The starting design was a 119-residue nanobody set against a MORN repeat protein from Chitinophagaceae. All structures and effects described here came from computation, not from experiment.

Target sequence: MKIKHAYAKLLFRLFIILAIPFAGHAQKTKTANQPVYGKYGCTASRFSGGQIEYTPKGSFVIKANGTYTYYGFKEPSNGKFTVDKDGNLLFTGGYFNGGKAEKIDRPNKFFLTAPGISEHRWTCGLVN

Starting nanobody: QVQLVESGGGLVQPGGSLRLSCAASGSISDFLAVGWYRQAPGEQRESVASMTYNGSTYYADSVKGRFTISRDNAKNTVALQMNSLKPEDTAVYYCHALEDLGFDKTHYWGQGTQVTVSS

Folding the sequences together gives this model.
Amino acid sequence: MKIKHAYAKLLFRLFIILAIPFAGHAQKTKTANQPVYGKYGCTASRFSGGQIEYTPKGSFVIKANGTYTYYGFKEPSNGKFTVDKDGNLLFTGGYFNGGKAEKIDRPNKFFLTAPGISEHRWTCGLVN
Amino acid sequence: QVQLVESGGGLVQPGGSLRLSCAASGSISDFLAVGWYRQAPGEQRESVASMTYNGSTYYADSVKGRFTISRDNAKNTVALQMNSLKPEDTAVYYCHALEDLGFDKTHYWGQGTQVTVSS
Repeated sequence: MKIKHAYAKLLFRLFIILAIPFAGHAQKTKTANQPVYGKYGCTASRFSGGQIEYTPKGSFVIKANGTYTYYGFKEPSNGKFTVDKDGNLLFTGGYFNGGKAEKIDRPNKFFLTAPGISEHRWTCGLVN
Repeated sequence: QVQLVESGGGLVQPGGSLRLSCAASGSISDFLAVGWYRQAPGEQRESVASMTYNGSTYYADSVKGRFTISRDNAKNTVALQMNSLKPEDTAVYYCHALEDLGFDKTHYWGQGTQVTVSS
């Protein structure tokens, strides 16, 4: 009985030690898919009958500290984001709450969807 | 940059069928739209059929029920099945793709393939 508790504590410590070095160093993973932080301009587009309609949808700014601000209304809308392993932005708070900016096969461009966005998607790209 | 190359045009009798194919040199799966335009001599180029990235289709009234657009995103191809062809369908057919980059849209055009419907 007491021997089993001693082995359990030893195994627990060894498991923690093995997990901690691997998990700790892995948490500093090279996030090669980090975005270029800055201002992104957005549009909504419709294609019907051989014609395209563009509607400007304002801009958002992302910062390395994980915050964003959307400038599509009279008042700015603030929130946070995280970057997943594929380089997509996952938004919390603000206008894009629960939304996602999916990286597309072009540098510094995203397809943006969010519950508050009525269009199927917005196309957003880095602006100077 | 994407290049588009059409194939499958030719001479066919009225009531016949042709299948046009368009090969893209790179991925067009996320493009806003892909489709087919045509131009007869002395006419302006007109939209024949299109498909959006989410699968919605559009057909000109003159071809509805006779033409079917399809695409294969894995092969980067767009096809136009043309059935019950009429002399009025005689034209150069162009593959078209529209890349929507926000404020920076890009139209891509193929060189065209001739379709001639004649007895």

Residues are numbered sequentially along each chain, not by an antibody scheme. The binder's CDR1 and CDR2 lay over target strand residues Ser45, Phe47, Ile52 and Phe111, and reached the loop carrying His120 and Arg121. CDR3 ran from target Thr43 and Tyr54 across Thr123 to Arg106 and Lys109. This design served as the first lead.

## Variant 1: positions 53 and 101

The binder received tryptophan in place of Tyr53, which packed against target His120 and Arg121, and asparagine in place of Leu101, which lay on target Arg106 and hydrogen-bonded through its backbone to Lys109. The pair was predicted to worsen binding and was dropped. No reliable pose emerged, though asparagine plausibly offered too little nonpolar surface.

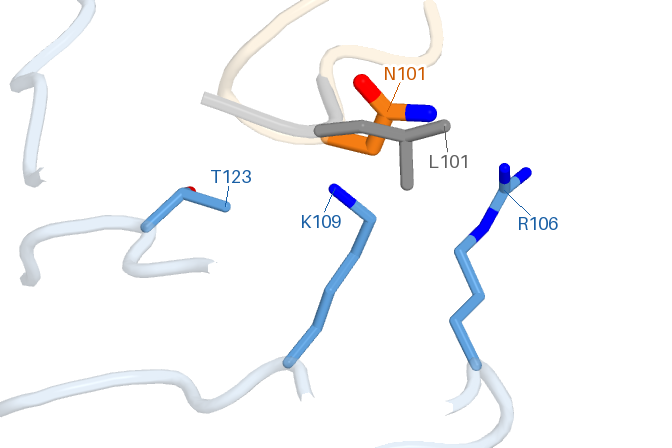
Asparagine in place of Leu101 near target Arg106, Lys109 and Thr123, with the old side chain gray, the new one orange and target residues blue. Throughout, dashed lines are the polar contacts of just the one model drawn; the text goes by what most predictions agree on, which may be fewer bonds.

## Variant 2: positions 53 and 98

This variant had leucine in place of Tyr53, the partner of target His120 and Arg121, and methionine in place of Leu98, which touched target Ile52. With both adopted, the binder was expected to bind more loosely, so the lead stood. Its placement was uncertain; losing a flat ring beside histidine and arginine may have contributed.

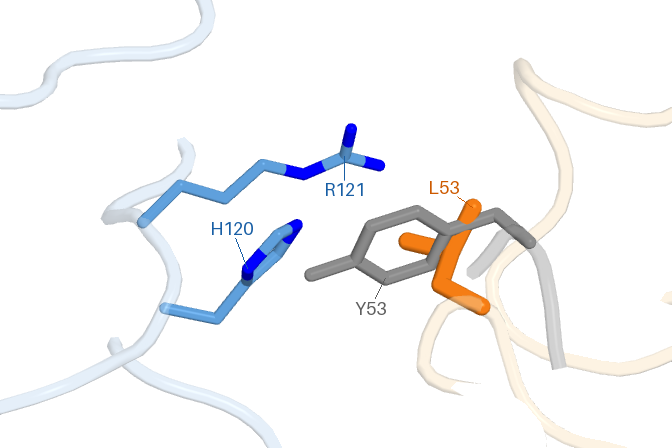
Leucine in place of Tyr53, with target His120 and Arg121.

## Variant 3: positions 99 and 102

CDR3 took tyrosine in place of Glu99, which formed a salt bridge with target Arg106, and histidine in place of Gly102, which grazed target Thr43, Tyr54 and Thr123. The computed outcome was a destabilized complex, and neither was kept. The model settled on no clear arrangement, leaving lost charge pairing and crowding both possible.

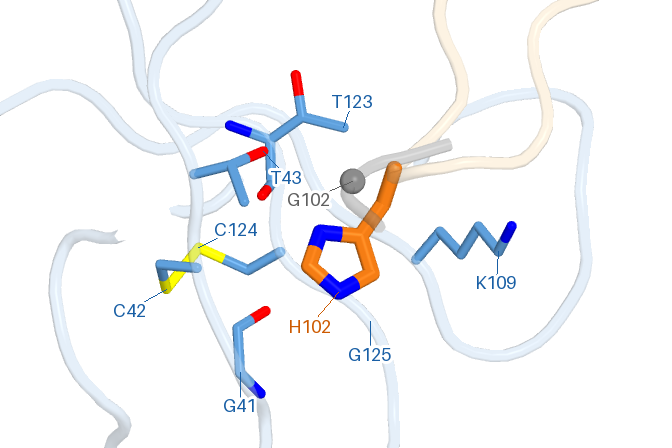
Histidine in place of Gly102, with target Thr43, Thr123 and their neighbors.

## Variant 4: positions 33 and 105

Next came arginine in place of Ala33, which rested on target Phe47, and valine in place of Lys105, which lay along target Tyr54. Predicted binding was worse, and the lead stayed. Without a trustworthy pose, I can only suspect that arginine was too long for alanine's spot.

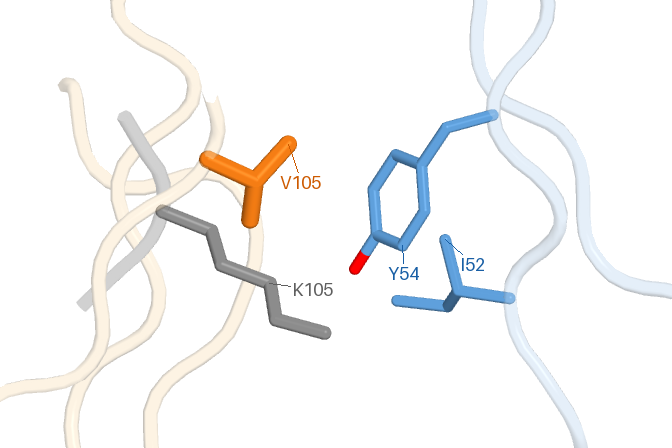
Valine in place of Lys105, with target Ile52 and Tyr54.

## Variant 5: positions 31 and 108

The substitutions were valine in place of Phe31 and glycine in place of Tyr108; both old rings only brushed target Arg106. Once they were made, the modelled binder held on more loosely, and they were discarded. The pose was unresolved, and such faint contacts explain little. The rings may have supported the binder's own loops.

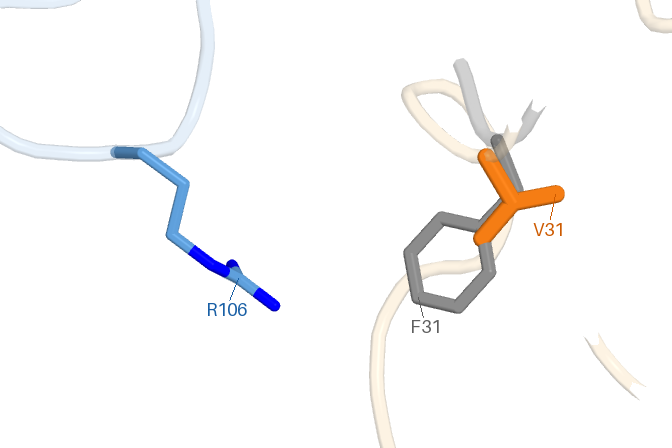
Valine in place of Phe31 near target Arg106, with the variant laid onto the earlier design's pose.

## Variant 6: positions 50 and 101

This one carried asparagine in place of Ser50, which touched target Phe47, and glutamine in place of Leu101, which contacted target Arg106 and Lys109. The pair was predicted to destabilize the complex and was set aside. No dependable pose was found. As in variant 1, an amide had replaced leucine, hinting at a nonpolar preference without isolating it.

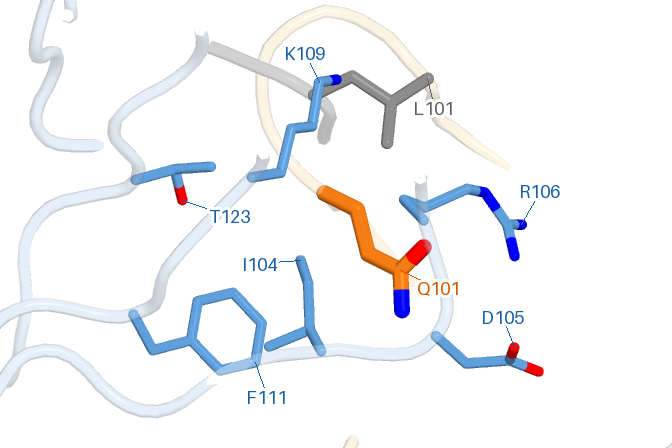
Glutamine in place of Leu101, with target Ile104, Asp105, Arg106, Lys109, Phe111 and Thr123.

## Variant 7: positions 98 and 105

CDR3 received tyrosine in place of Leu98, which packed on target Ile52, and phenylalanine in place of Lys105, which packed on target Tyr54. These were computed to make it bind worse, so the starting design remained the current lead. The binder could not be placed with confidence; perhaps the rings crowded these neighboring target residues.

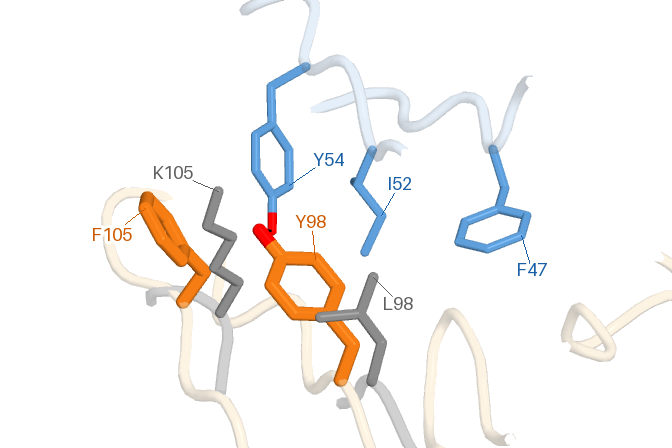
Tyrosine in place of Leu98 and phenylalanine in place of Lys105, with target Phe47, Ile52 and Tyr54.

## Variant 8: positions 30 and 103

The binder took tyrosine in place of Asp30, which touched target Phe111 and made a backbone hydrogen bond to Arg121, and tyrosine in place of Phe103, which lay on target Gly41 and Thr43. With these adopted, it was predicted to bind more tightly and became the current lead.

Tyr30 kept the old contacts and added a hydrogen bond to target Arg106, while Tyr103 packed on target Thr43 and Tyr54. Binder Asp100 lost its bond to target Thr123, and binder Lys105 left target Tyr54. Tyrosine's combination of ring and hydroxyl probably helped, though the credit could not be divided here.

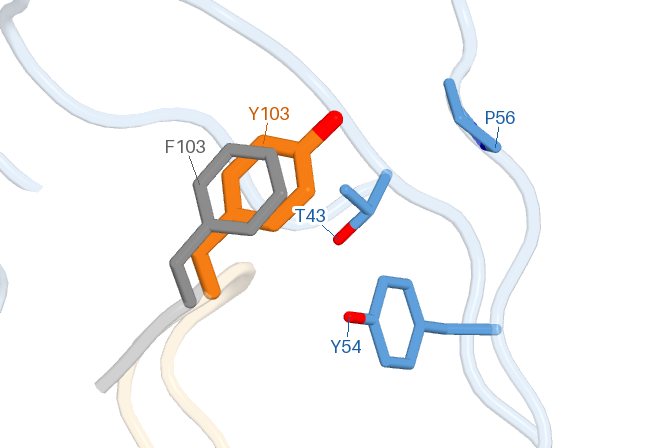
Tyrosine in place of Phe103 near target Thr43, Tyr54 and Pro56, with the old binder laid onto the new pose.

## Variant 9: position 54

The only substitution was arginine in place of Asn54, a CDR2 residue that just reached target His120. The computed effect was a more stable complex, and this became the current lead. Arg54 packed against that histidine, likely because it is longer and ends in a flat guanidinium group. Binder Tyr103 also picked up target Gly41, and binder Lys105 returned to target Tyr54.

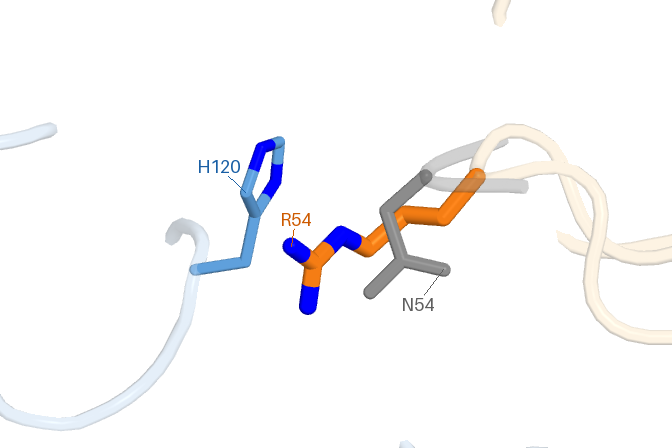
Arginine in place of Asn54, with target His120.

## Variant 10: position 100

Here CDR3 had glycine in place of Asp100, which hydrogen-bonded to target Ser45. This was predicted to make binding far worse, and the lead stood. No convincing pose resulted. In this background, the lost bond or the added flexibility may have unsettled the loop.

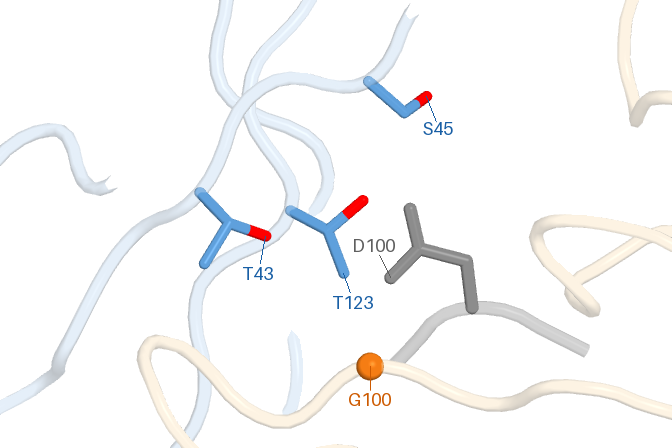
Glycine in place of Asp100, with target Thr43, Ser45 and Thr123.

## Variant 11: positions 52 and 100

This variant combined serine in place of Thr52, which touched target Phe47, with glycine in place of Asp100, the partner of target Ser45. Once both were adopted, the binder was expected to bind more tightly, and it became the current lead.

Ser52 stayed on target Phe47, and the Gly100 backbone hydrogen-bonded to target Thr123. Binder Tyr30 traded its bonds to target Arg106 and Arg121 for packing on Asp105 and a bond to that residue's backbone. Binder Leu32 gained target Tyr54, while binder Ala33 left target Phe47.

Only Ser52 separated this from variant 10, so glycine's effect depended on its context. Removing a methyl group may have let the binder reseat, but serine's own contacts did not explain the reversal, and it was never tried alone.

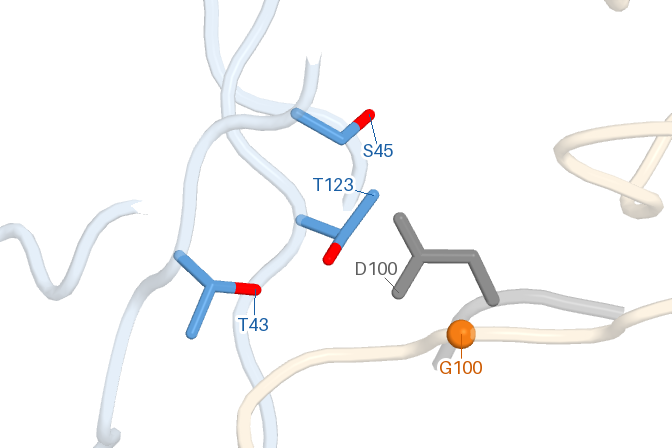
Glycine in place of Asp100, with target Thr43, Ser45 and Thr123.

## Variant 12: positions 30 and 57

The binder received phenylalanine in place of Tyr30, which packed on target Ile104, Asp105, Arg106 and Phe111 and bonded to the Asp105 backbone, and asparagine in place of Thr57, which skimmed target Phe47. The modelled complex was greatly destabilized, and both were dropped. The pose was unreliable. The missing hydroxyl was a natural suspect, although Asn57 could not be excluded.

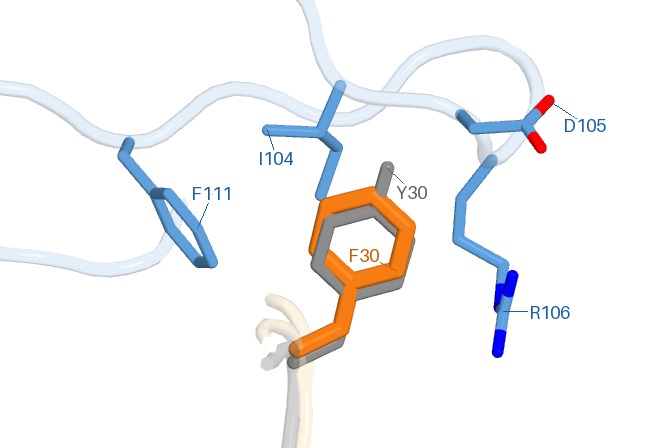
Phenylalanine in place of Tyr30, with target Ile104, Asp105, Arg106 and Phe111.

## Variant 13: positions 98 and 102

CDR3 took phenylalanine in place of Leu98, which touched target Ile52, and serine in place of Gly102, whose backbone now hydrogen-bonded to target Thr43 and Thr123. Predicted binding was much worse, so the lead held.

Phe98 reached target Ile52 and Tyr54, binder Tyr53 gained a bond to target His120, and Ser102 bonded to the target Gly41 backbone while packing on Thr123 and Cys124. However, the backbone bonds from binder positions 100 and 102 to target Thr123 vanished, as did binder Tyr103's hold on target Gly58 and Val127. Either larger side chain could have displaced the loop.

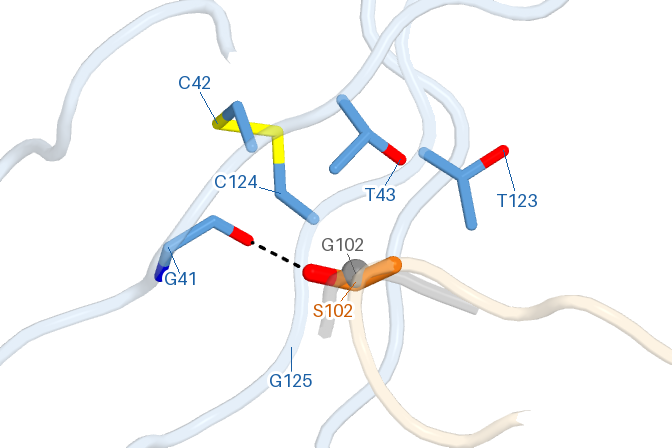
Serine in place of Gly102, with target Gly41 to Thr43 and Thr123 to Gly125.

## Variant 14: positions 33 and 50

This one had threonine in place of Ala33, by then resting on target Ile52, and glutamine in place of Ser50, which touched target Phe47. With both adopted, predicted binding tightened, making this the current lead. Thr33 spanned target Phe47 and Ile52, Gln50 stayed on Phe47, and binder Tyr103 lost target Thr43. The modestly larger pair probably filled space around that exposed ring.

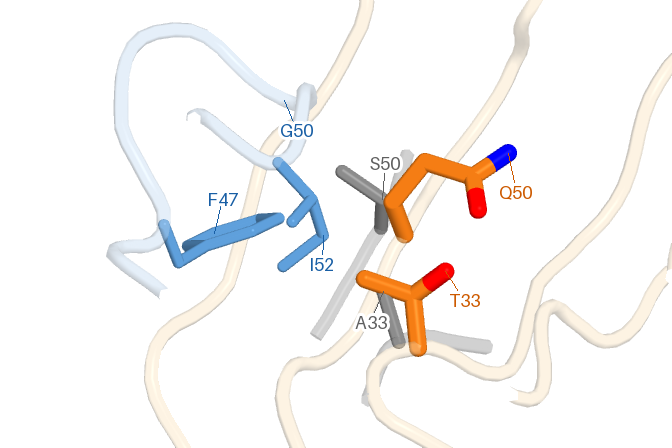
Threonine in place of Ala33 and glutamine in place of Ser50, with target Phe47, Gly50 and Ile52.

## Variant 15: positions 30 and 103

The substitutions were arginine in place of Tyr30, which sat against target Ile104 to Arg106 and Phe111, and histidine in place of Tyr103, which packed on target Gly41, Cys42 and Val127 and bonded to the Gly58 backbone. The complex was computed to be far less stable, and neither was kept. No firm pose emerged. Arginine may have been repelled by target Arg106, and histidine may have fallen short of tyrosine's reach.

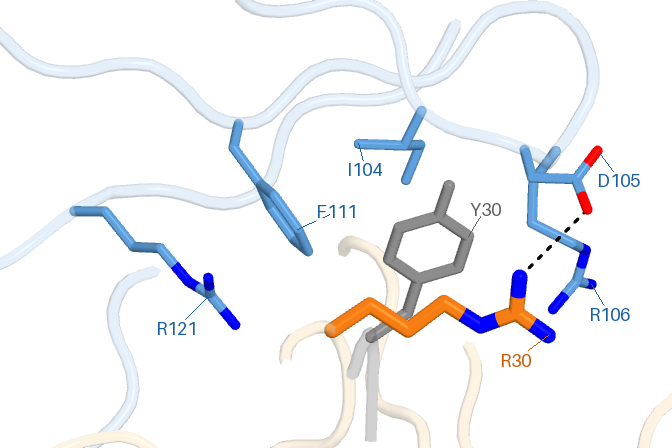
Arginine in place of Tyr30, with target Ile104, Asp105, Arg106, Phe111 and Arg121.

## Variant 16: positions 56 and 58

CDR2 received valine in place of Ser56, which touched target Phe47, and threonine in place of Tyr58, which covered target Phe47, Gly49 and Gly50. The pair was predicted to make binding far worse and was discarded. Both new residues still met target Phe47, and binder Tyr103 regained target Thr43, but Thr58 missed target Gly49. A broad ring probably covers that glycine loop better, though the contact changes seemed small for such a drop.

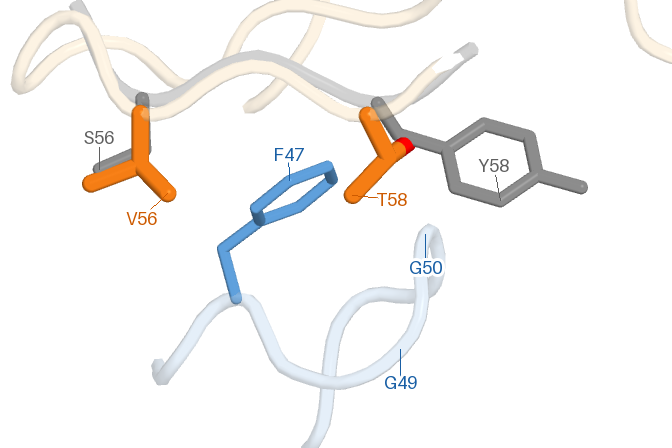
Threonine in place of Tyr58 and valine in place of Ser56, with target Phe47, Gly49 and Gly50.

## Variant 17: position 30

This variant restored aspartate in place of Tyr30, which touched target Ile104, Asp105, Arg106 and Phe111. Once it was adopted, modelled binding loosened sharply, and the lead kept its tyrosine. Asp30 retained only target Phe111, although binder Tyr103 again met target Thr43. This isolated the value of Tyr30: aspartate was apparently too short to pack along the loop or bond to its backbone.

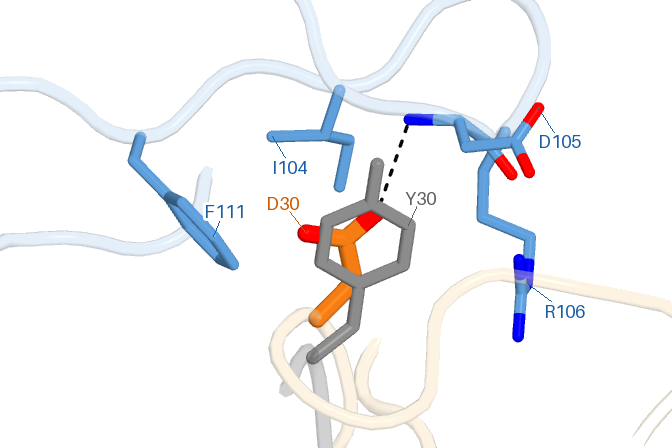
Aspartate in place of Tyr30, with target Ile104, Asp105, Arg106 and Phe111.

## Variant 18: positions 101 and 103

CDR3 took tyrosine in place of Leu101, which nestled among target Ile104, Arg106, Lys109, Phe111 and Thr123, and leucine in place of Tyr103, which contacted target Gly41, Cys42, Gly58 and Val127. The predicted outcome was a destabilized complex, so the lead stayed.

Tyr101 missed target Phe111 and Thr123, and Leu103 merely grazed target Thr43. Binder Leu32 left target Ser45, binder Gly102 lost a bond to target Thr123, and the salt bridge from binder Asp104 to target Lys109 broke. The loop seemed to fit less closely, with either substitution possibly responsible.

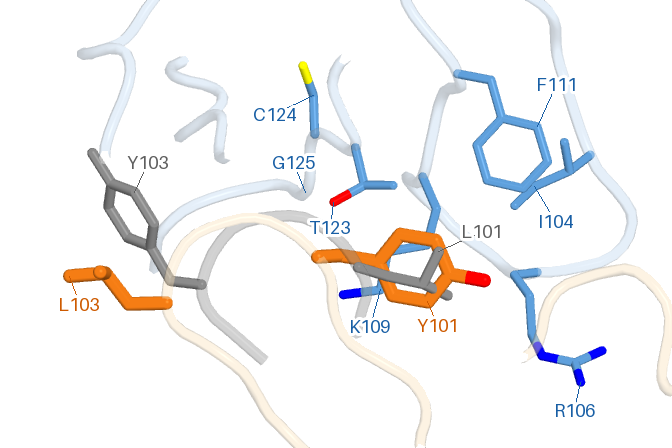
Tyrosine in place of Leu101 and leucine in place of Tyr103, with target Arg106, Lys109, Phe111, Thr123 and nearby residues.

## What the predictions favored

The best design overall was variant 14, carrying Tyr30, Thr33, Gln50, Ser52, Arg54, Gly100 and Tyr103. It had a confidently modelled interface and was predicted to bind far better than the start.

Final nanobody: QVQLVESGGGLVQPGGSLRLSCAASGSISYFLTVGWYRQAPGEQRESVAQMSYRGSTYYADSVKGRFTISRDNAKNTVALQMNSLKPEDTAVYYCHALEGLGYDKTHYWGQGTQVTVSS

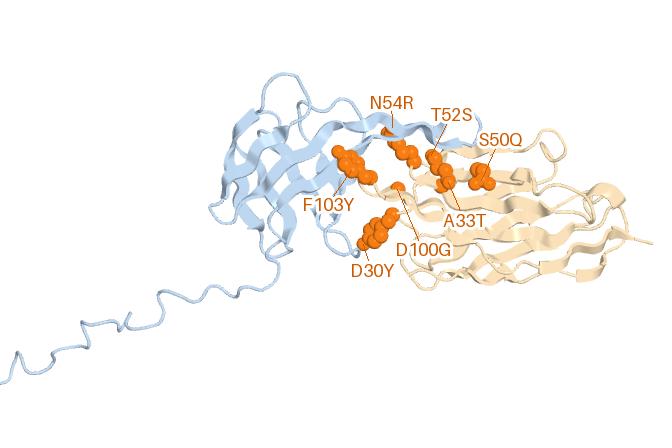
The whole final complex, with the target pale blue, the binder pale orange and side chains that differ from the start as orange spheres.

The clearest predicted preferences, each tested alone, were tyrosine over aspartate at binder position 30, packing and hydrogen-bonding along target Ile104 to Arg106, and arginine over asparagine at 54, against target His120.

The rest relied on paired substitutions and modelled contacts. Around target Phe47 and Ile52, the predictions favored the binder's moderately sized Thr33, Gln50, Ser52 and Leu98, flanked by Tyr58 on the target's glycine loop and Tyr53 on target His120 and Arg121. In CDR3, they favored glycines at 100 and 102 for backbone bonds to target Thr123, a nonpolar leucine between them, and Tyr103 reaching the target Gly58 backbone. Binder Glu99 and Asp104 supplied acidic partners for target Arg106 and Lys109.

The predictions argued against replacing those tyrosines, putting rings at binder position 98, using amides or tyrosine at 101, adding a side chain at 102, or introducing Gly100 without Ser52.